Biochemist: The target is a bacterial Pleckstrin homology domain-containing protein from environmental samples.

Target sequence: MPHRVYVEEGSLVVELRGLELLEVLKRKVKVPLADVTSVEAGLTWDDIRSQVLIRLFGLYVPGKVIEGVFMLRGRTRALFAVRDPSKALLIRLRGGPYARIYVEVPDPHAALTELRANIAKVGDR

Starting binder sequence: MKGYFSEFFDALTEAAKDDPKLDKFLDLIEEYLEKNGDGGSDFEEVMEKFAEEKEDEMEEVYDYIMEKHKDNEELRADAKNFFAAMEKAKKQ

Predicted structure:
Amino acid sequence: MPHRVYVEEGSLVVELRGLELLEVLKRKVKVPLADVTSVEAGLTWDDIRSQVLIRLFGLYVPGKVIEGVFMLRGRTRALFAVRDPSKALLIRLRGGPYARIYVEVPDPHAALTELRANIAKVGDR
Amino acid sequence: MKGYFSEFFDALTEAAKDDPKLDKFLDLIEEYLEKNGDGGSDFEEVMEKFAEEKEDEMEEVYDYIMEKHKDNEELRADAKNFFAAMEKAKKQ
């Protein structure tokens, strides 16, 4: 099953699905939209590899899969659920346990468009 | 999911916002991770090697925390838990 990213009552929700083996992590991450600083779509393995410092929990096979919680350069944490970076969203956050979320979705550009529209609404008050 | 050092590292990071000596210790850790691990390396495993190789630095920061951060119960508890875990690992 694919992962899901959507907006619910002023919050961004990331639902991790399938056999990602993240049993000790919460499969649903919910953050206020106001905490989202940017969203990007369409990454490469180099974009990911250049940021990752060390594995806190999960699985990393370079070029194949990155799933779990990792420390990025600069001492921040990121949540990853990516097998194909070209379908990944990069969500940057202020506050909370993760500075970034990297999540693969079926249609990253449609998701990006929808998320940016919702973020713009929060900015308009 | 969290290891003993991960919890200690989080408490250190928070305390380091107002303590340059703790910030410098975190820089030492980050430099060690850059040189002695890669993205797939396990944080707890690499930090066990750090603690063994940098035993004097670990003892100095522990004593510093216990003396200068007396009111930070979380940091002190996390430090004690990590040091106890490291001593147990040495006896294996």

Structural biologist: Every structure and binding effect discussed here is computed, not measured.

Biochemist: What happens with histidine in place of the binder's Asp27 and alanine in place of both Ser41 and Val46?

Structural biologist: That variant is far less likely to bind, by the model, and has no reliable pose. In the starting design, Asp27 forms a salt bridge with target Arg75, the Ser41 backbone hydrogen-bonds to that of target Arg55, and Val46 rests on target Ile54. Losing charge and hydrophobic bulk could both matter, but the mutations can't be judged separately.

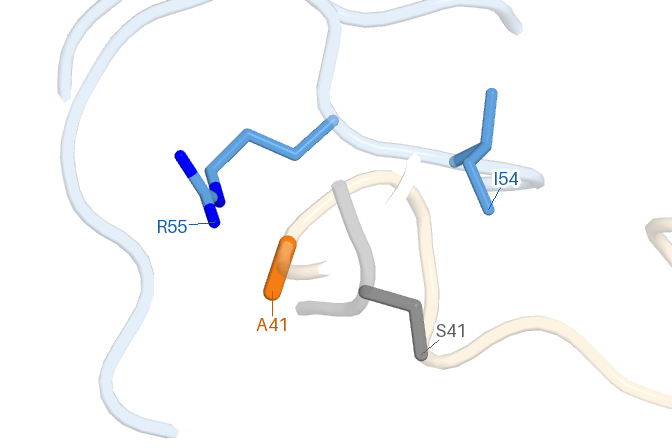
Alanine in place of Ser41, overlaid on the earlier pose near target Ile54 and Arg55, with the old side chain gray, the new one orange and target residues blue. Each close-up shows one of several predicted models, with close polar atoms joined by dashes; the text counts only contacts that most of the models share.

Biochemist: How about arginine in place of Phe9, asparagine in place of Asp10 and serine in place of Asp23?

Structural biologist: The calculation strongly disfavors them. Phe9, in the first helix, lies against target Met71 and Arg75, while Asp10 and Asp23 pair with target Arg77 and Arg75, respectively. Neither replacement for the aspartates keeps a steady contact, Arg9 brings positive charge near Arg77, and the pose shifts. Together they probably suit this arginine-rich surface poorly.

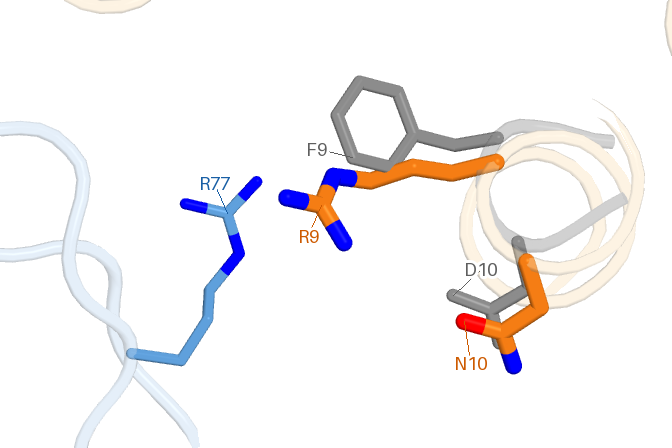
Arginine in place of Phe9 and asparagine in place of Asp10 near target Arg77, with the old binder overlaid on the new pose.

Biochemist: And leucine in place of Glu30, alone?

Structural biologist: It is expected to hurt badly, and no dependable pose emerges. From the second helix, Glu30 hydrogen-bonds to the backbone of target Gly74 and forms a salt bridge with target Arg75. Leucine's side chain can do neither, which suggests that this carboxylate anchors the binder.

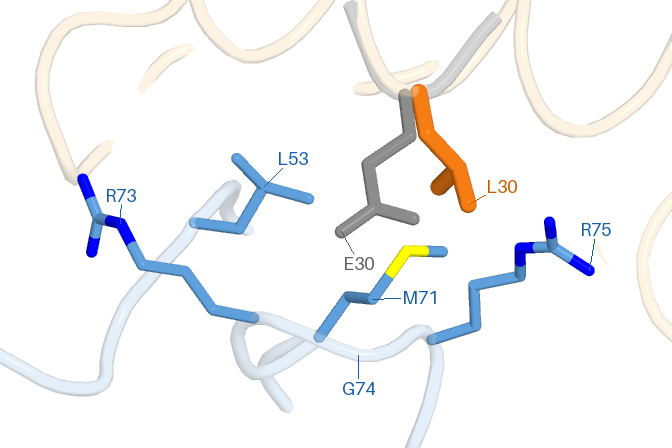
Leucine in place of Glu30, overlaid on the earlier pose near target Arg73, Gly74 and Arg75.

Biochemist: What does alanine in place of Gly37 do?

Structural biologist: The calculation is essentially indifferent. Gly37, in the second helix, has no steady target contact, and alanine only grazes target Ile54. Binder Glu30 and Ser41 gain some packing while Glu34 loses some. The starting sequence remains the best design so far.

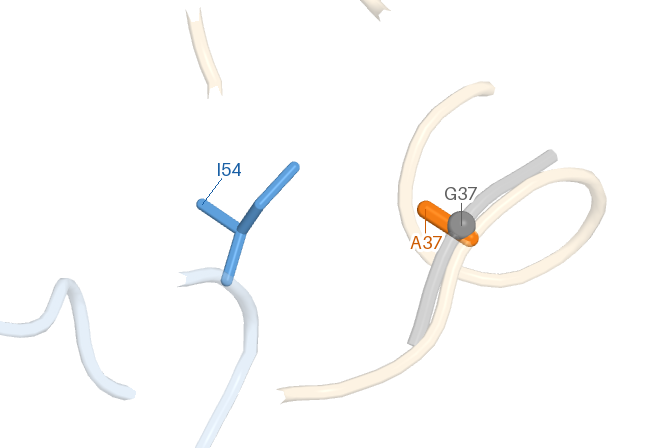
Alanine in place of Gly37, beside target Ile54.

Biochemist: Suppose we have tryptophan in place of both Met1 and Ser41, with isoleucine in place of Phe43?

Structural biologist: By the model, binding becomes much less likely, with no trustworthy pose. Met1 only brushes the target, but Ser41 and Phe43 both pair with the backbone of target Arg55, and the Phe43 ring nestles against target Ile54, Leu56 and Met71. A bulky tryptophan might disturb the pairing, or isoleucine might fill the ring's space poorly.

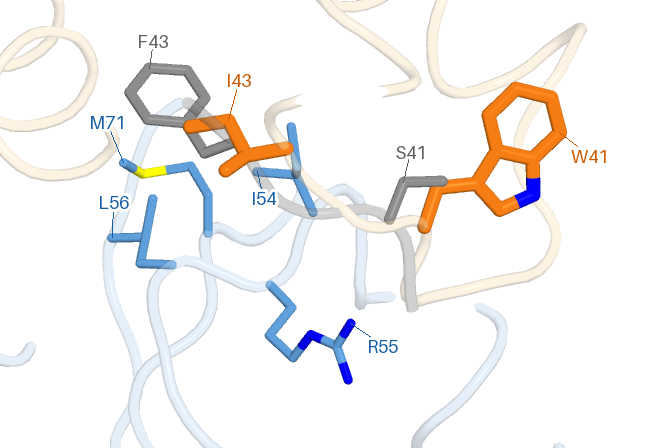
Isoleucine in place of Phe43 and tryptophan in place of Ser41, with target Ile54, Arg55, Leu56 and Met71.

Biochemist: What about arginine in place of Lys2?

Structural biologist: That is expected to neither help nor hurt. The charge stays positive, and neither side chain holds a steady target contact from this spot near the binder's N-terminus.

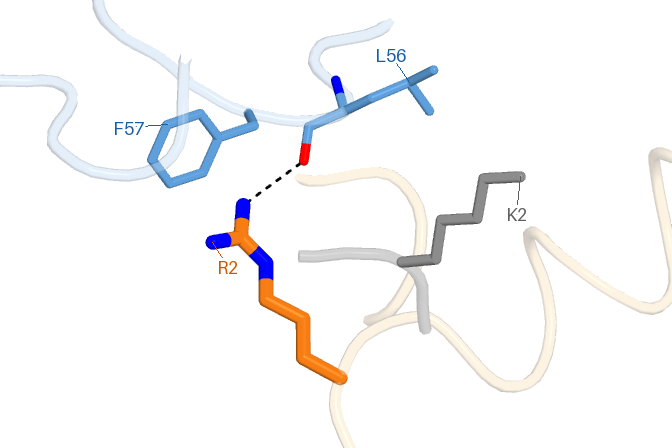
Arginine in place of Lys2 near target Leu56 and Phe57, with the old binder overlaid on the new pose.

Biochemist: How does the binder fare with tyrosine in place of Glu30, lysine in place of Glu34 and isoleucine in place of Val46?

Structural biologist: This variant is heavily disfavored by the calculation. Tyr30 lies against target Leu53, Met71 and Arg75 but lacks glutamate's hydrogen bond and salt bridge. Lys34 keeps Glu34's contact with Leu53 but gives up its salt bridge to target Arg73. Ile46 meets target Ile54 as valine does. Elsewhere, binder Phe9 loses Arg75, and Gly39 loses its backbone bond to target Arg55. I suspect the new packing can't replace the polar contacts.

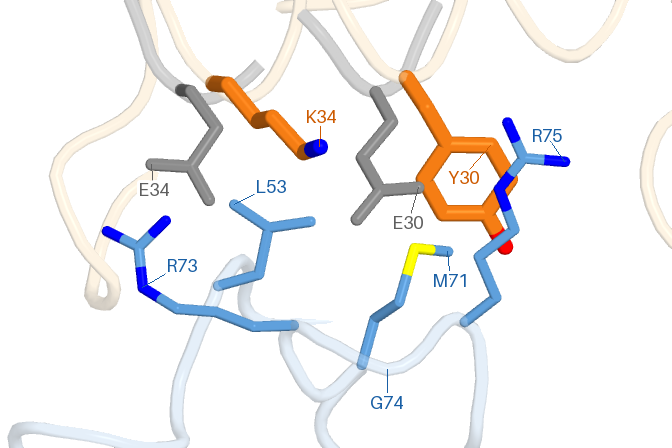
Tyrosine in place of Glu30 and lysine in place of Glu34, with target Leu53, Met71, Arg73, Gly74 and Arg75.

Biochemist: And tyrosine in place of Leu33?

Structural biologist: Expect it to hurt a great deal; the model can't place this variant with confidence. Leu33, in the second helix, sits against target Leu53 and Ile54. A larger, rigid ring with a polar tip may not fit that hydrophobic spot.

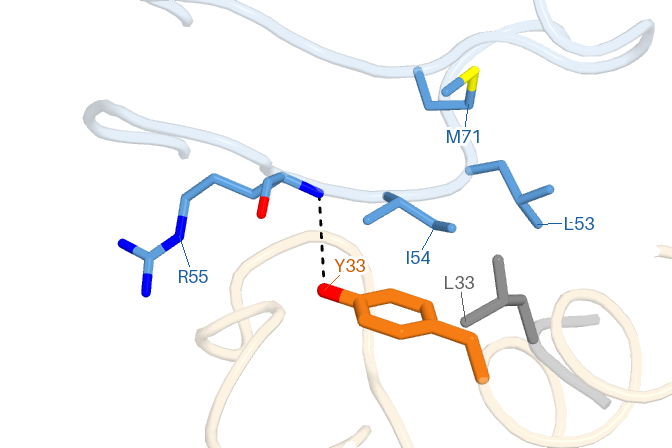
Tyrosine in place of Leu33, with target Leu53, Ile54, Arg55 and Met71.

Biochemist: What comes of glutamate in place of both Ser6 and Asp23, plus glycine in place of Asp38?

Structural biologist: The model makes this variant more likely to bind, so it becomes the best design so far. Ser6 offers target Arg77 a hydrogen bond, whereas Glu6 forms a salt bridge with it and lies along both it and target Leu56. Glu23 preserves the salt bridge to target Arg75. In the binder's loop, Asp38 hardly reaches the target, but Gly38 pairs with the backbone of target Leu53, perhaps through glycine's flexibility.

Binder Glu30 also gains packing against Arg75, although Gly39 loses its backbone bond and Asp42 its salt bridge to target Arg55. The credit belongs to the set.

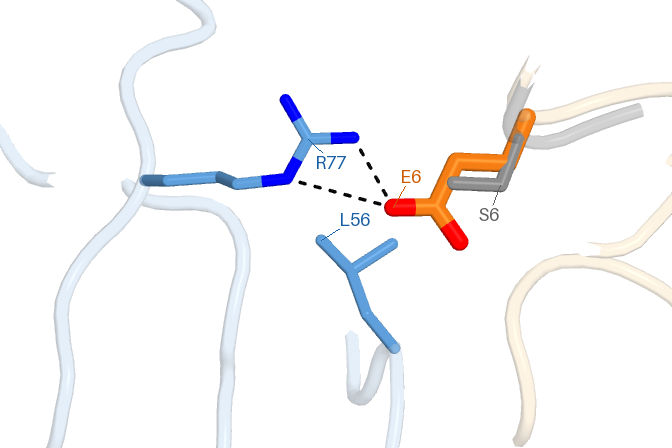
Glutamate in place of Ser6, with target Leu56 and Arg77.

Biochemist: On that new background, what about proline in place of Gly39?

Structural biologist: It is favored by the calculation and carries forward in the best design so far. Glycine only skims the target here, while the proline ring settles against target Val52, Tyr60 and Phe70. That hydrophobic contact probably explains the gain, and proline may also stiffen the loop. It has no backbone NH to donate, but Gly39's bond to target Arg55 is already gone.

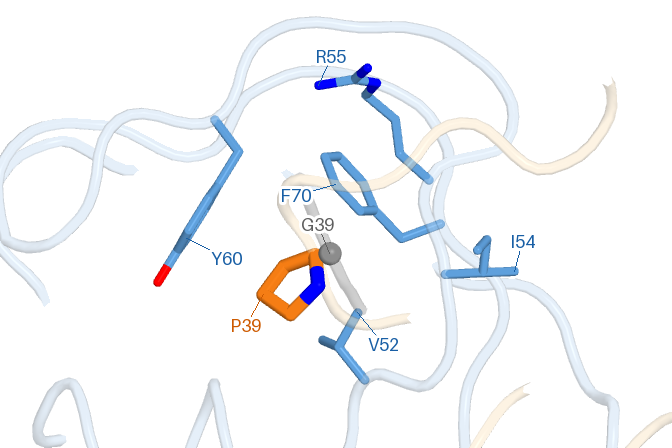
Proline in place of Gly39, with target Val52, Tyr60 and Phe70.

Biochemist: Then tryptophan in place of Glu6?

Structural biologist: That is expected to hurt, so Glu6 stays. Tryptophan keeps the contact with target Leu56 but forfeits the salt bridge to target Arg77. Binder Ser41 gains contact with target Ile54, and Lys2 no longer sits near the like charge of Arg77, yet these apparently don't make up for the lost pairing.

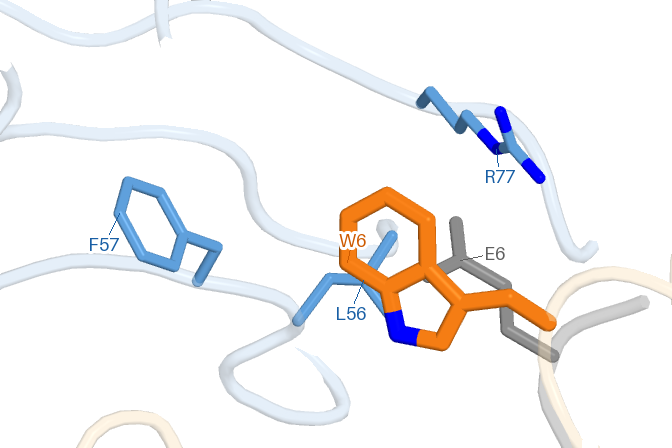
Tryptophan in place of Glu6, with target Leu56, Phe57 and Arg77.

Biochemist: What does the model make of arginine in place of Glu30?

Structural biologist: It finds binding less likely than for the best design so far. Glu30 lies against target Leu53 and Arg75 while holding its salt bridge to Arg75 and hydrogen bond to target Gly74. Arginine loses those and only brushes Leu53 and target Arg73. As with leucine, the missing carboxylate is the likely cause.

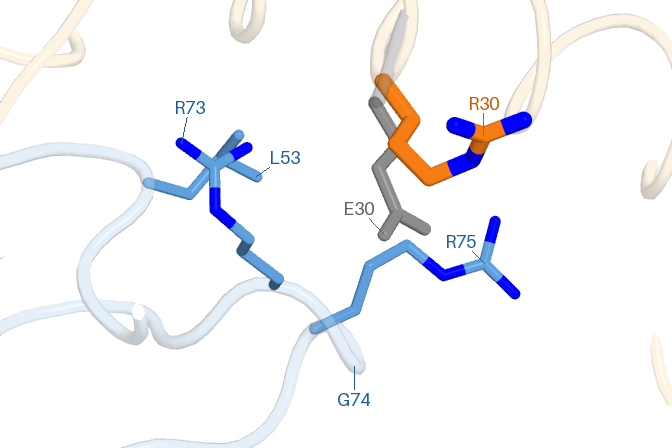
Arginine in place of Glu30, with target Leu53, Arg73, Gly74 and Arg75.

Biochemist: How about tyrosine in place of Phe43?

Structural biologist: The calculation disfavors it. At this third-helix position, tyrosine keeps the backbone bond to target Arg55 and the packing against target Ile54 and Leu56, but loses target Met71. New contacts from binder Glu34 and Gly40 don't compensate. The hydroxyl may be unwelcome in such hydrophobic surroundings.

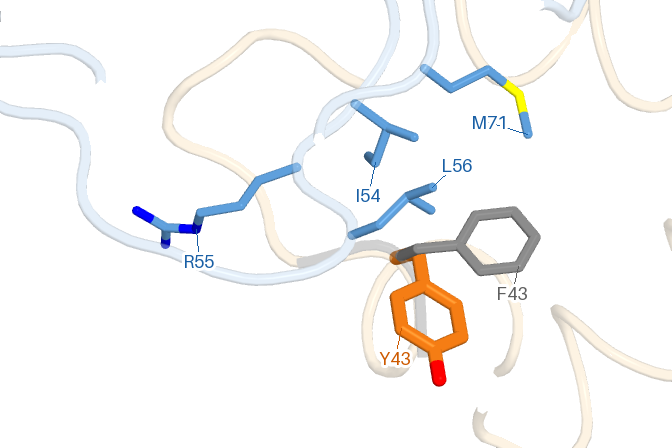
Tyrosine in place of Phe43, with target Ile54, Arg55, Leu56 and Met71.

Biochemist: And methionine in place of Phe9?

Structural biologist: The variant is about as likely to bind, by the model, so Phe9 is kept. Methionine covers target Met71 and Arg75 just as phenylalanine does, suggesting that hydrophobic bulk suffices without an aromatic ring.

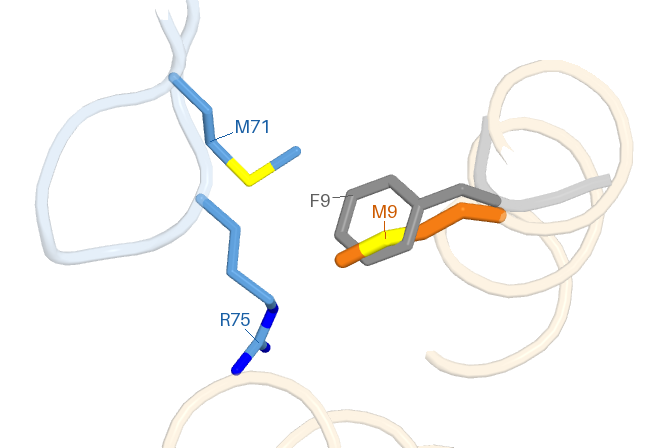
Methionine in place of Phe9, with target Met71 and Arg75.

Biochemist: What happens with glutamine in place of Gly40?

Structural biologist: No real help or harm is expected, and it isn't adopted. This loop glycine has only glancing contact with target Arg55 and Tyr60. Gln40 hydrogen-bonds to Arg55 through its own backbone and rests against Tyr60 and target Pro62. The contacts don't explain why that brings no gain.

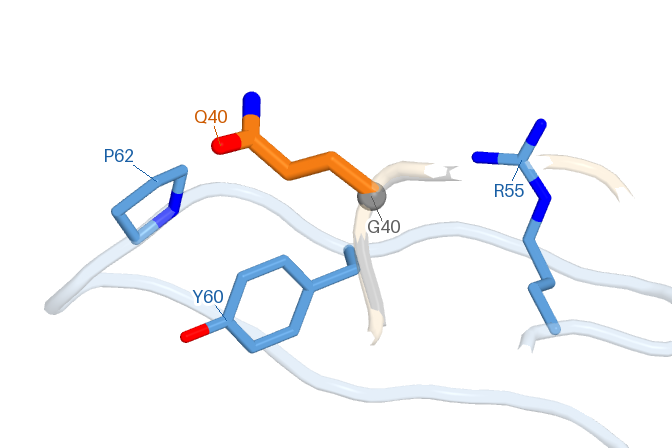
Glutamine in place of Gly40, with target Arg55, Tyr60 and Pro62.

Biochemist: What about methionine in place of Asp27, phenylalanine in place of Glu30 and tyrosine in place of Leu33?

Structural biologist: The calculation strongly disfavors the combination and finds no convincing pose. It removes acids that pair with target Arg75 and replaces the leucine lying on target Leu53 and Ile54. Tyr33 alone is very damaging in the starting design, so it could account for much of this, though the lost charges may contribute.

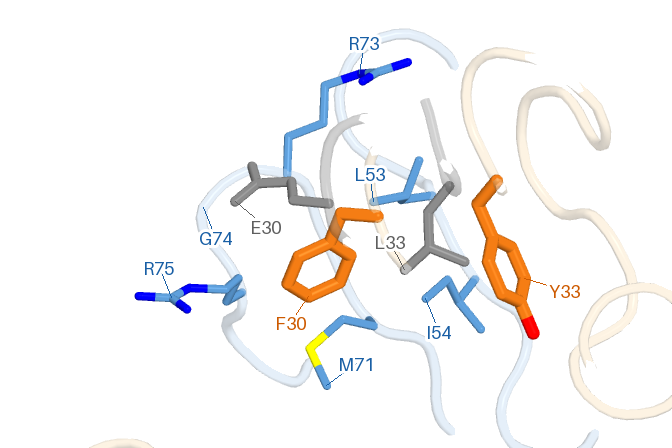
Phenylalanine in place of Glu30 and tyrosine in place of Leu33, with target Leu53, Ile54, Gly74 and Arg75.

Biochemist: And tryptophan in place of Asp42?

Structural biologist: By the model, the likelihood of binding hardly moves, so Asp42 stays. This loop aspartate now makes only faint contact, while tryptophan spreads over target Arg55, Leu56 and Phe57. Binder Gly40 gains a hydrogen bond to Arg55, but Glu6 loses its packing against Leu56, so the changes may cancel.

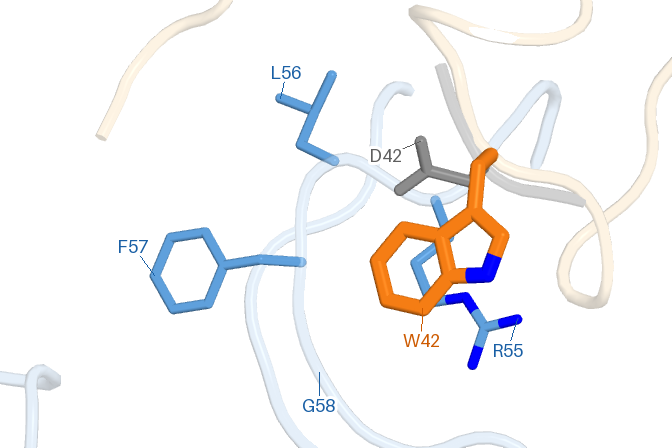
Tryptophan in place of Asp42, with target Arg55, Leu56, Phe57 and Gly58.

Biochemist: Which design is best overall?

Structural biologist: The one with glutamate in place of Ser6 and Asp23, glycine in place of Asp38 and proline in place of Gly39. By the model, it is far more likely to bind than the starting design, and its interface is confidently predicted.

Final binder sequence: MKGYFEEFFDALTEAAKDDPKLEKFLDLIEEYLEKNGGPGSDFEEVMEKFAEEKEDEMEEVYDYIMEKHKDNEELRADAKNFFAAMEKAKKQ

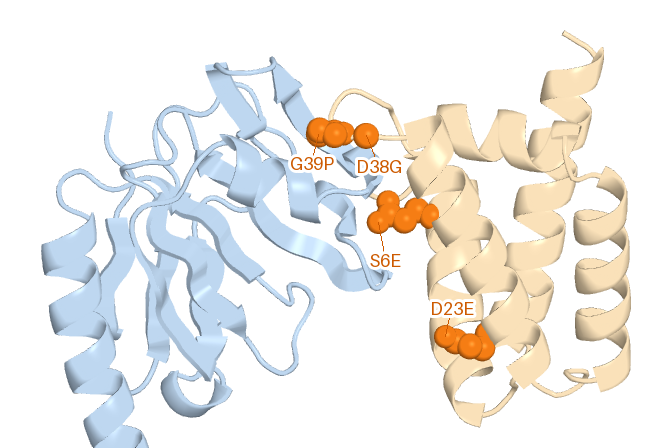
The whole final complex, with the target pale blue, the binder pale orange and side chains that differ from the start as orange spheres.

Biochemist: So what does this target want from a binder?

Structural biologist: The predictions favor acids facing its arginines: binder Glu6 and Asp10 for target Arg77, Glu23, Asp27 and Glu30 for Arg75, and Glu34 for Arg73. Single mutations support Glu30 and Glu6 directly, while the others change only in groups.

They also favor well-fitted hydrophobic side chains: binder Leu33, Phe43 and Val46 around target Ile54, phenylalanine or methionine at binder position 9 against target Met71 and Arg75, and Pro39 against target Val52, Tyr60 and Phe70. Binder Gly38, Ser41 and Phe43 complete the interface by pairing with the backbone of the target strand at Leu53 and Arg55.

The predictions argue against trading Glu6 or Glu30 for a hydrophobic residue, reversing the charge of Glu30, or putting tyrosine in place of Leu33 or Phe43. Larger side chains at binder positions 40 and 42 are tolerated, but their extra contacts bring no predicted benefit.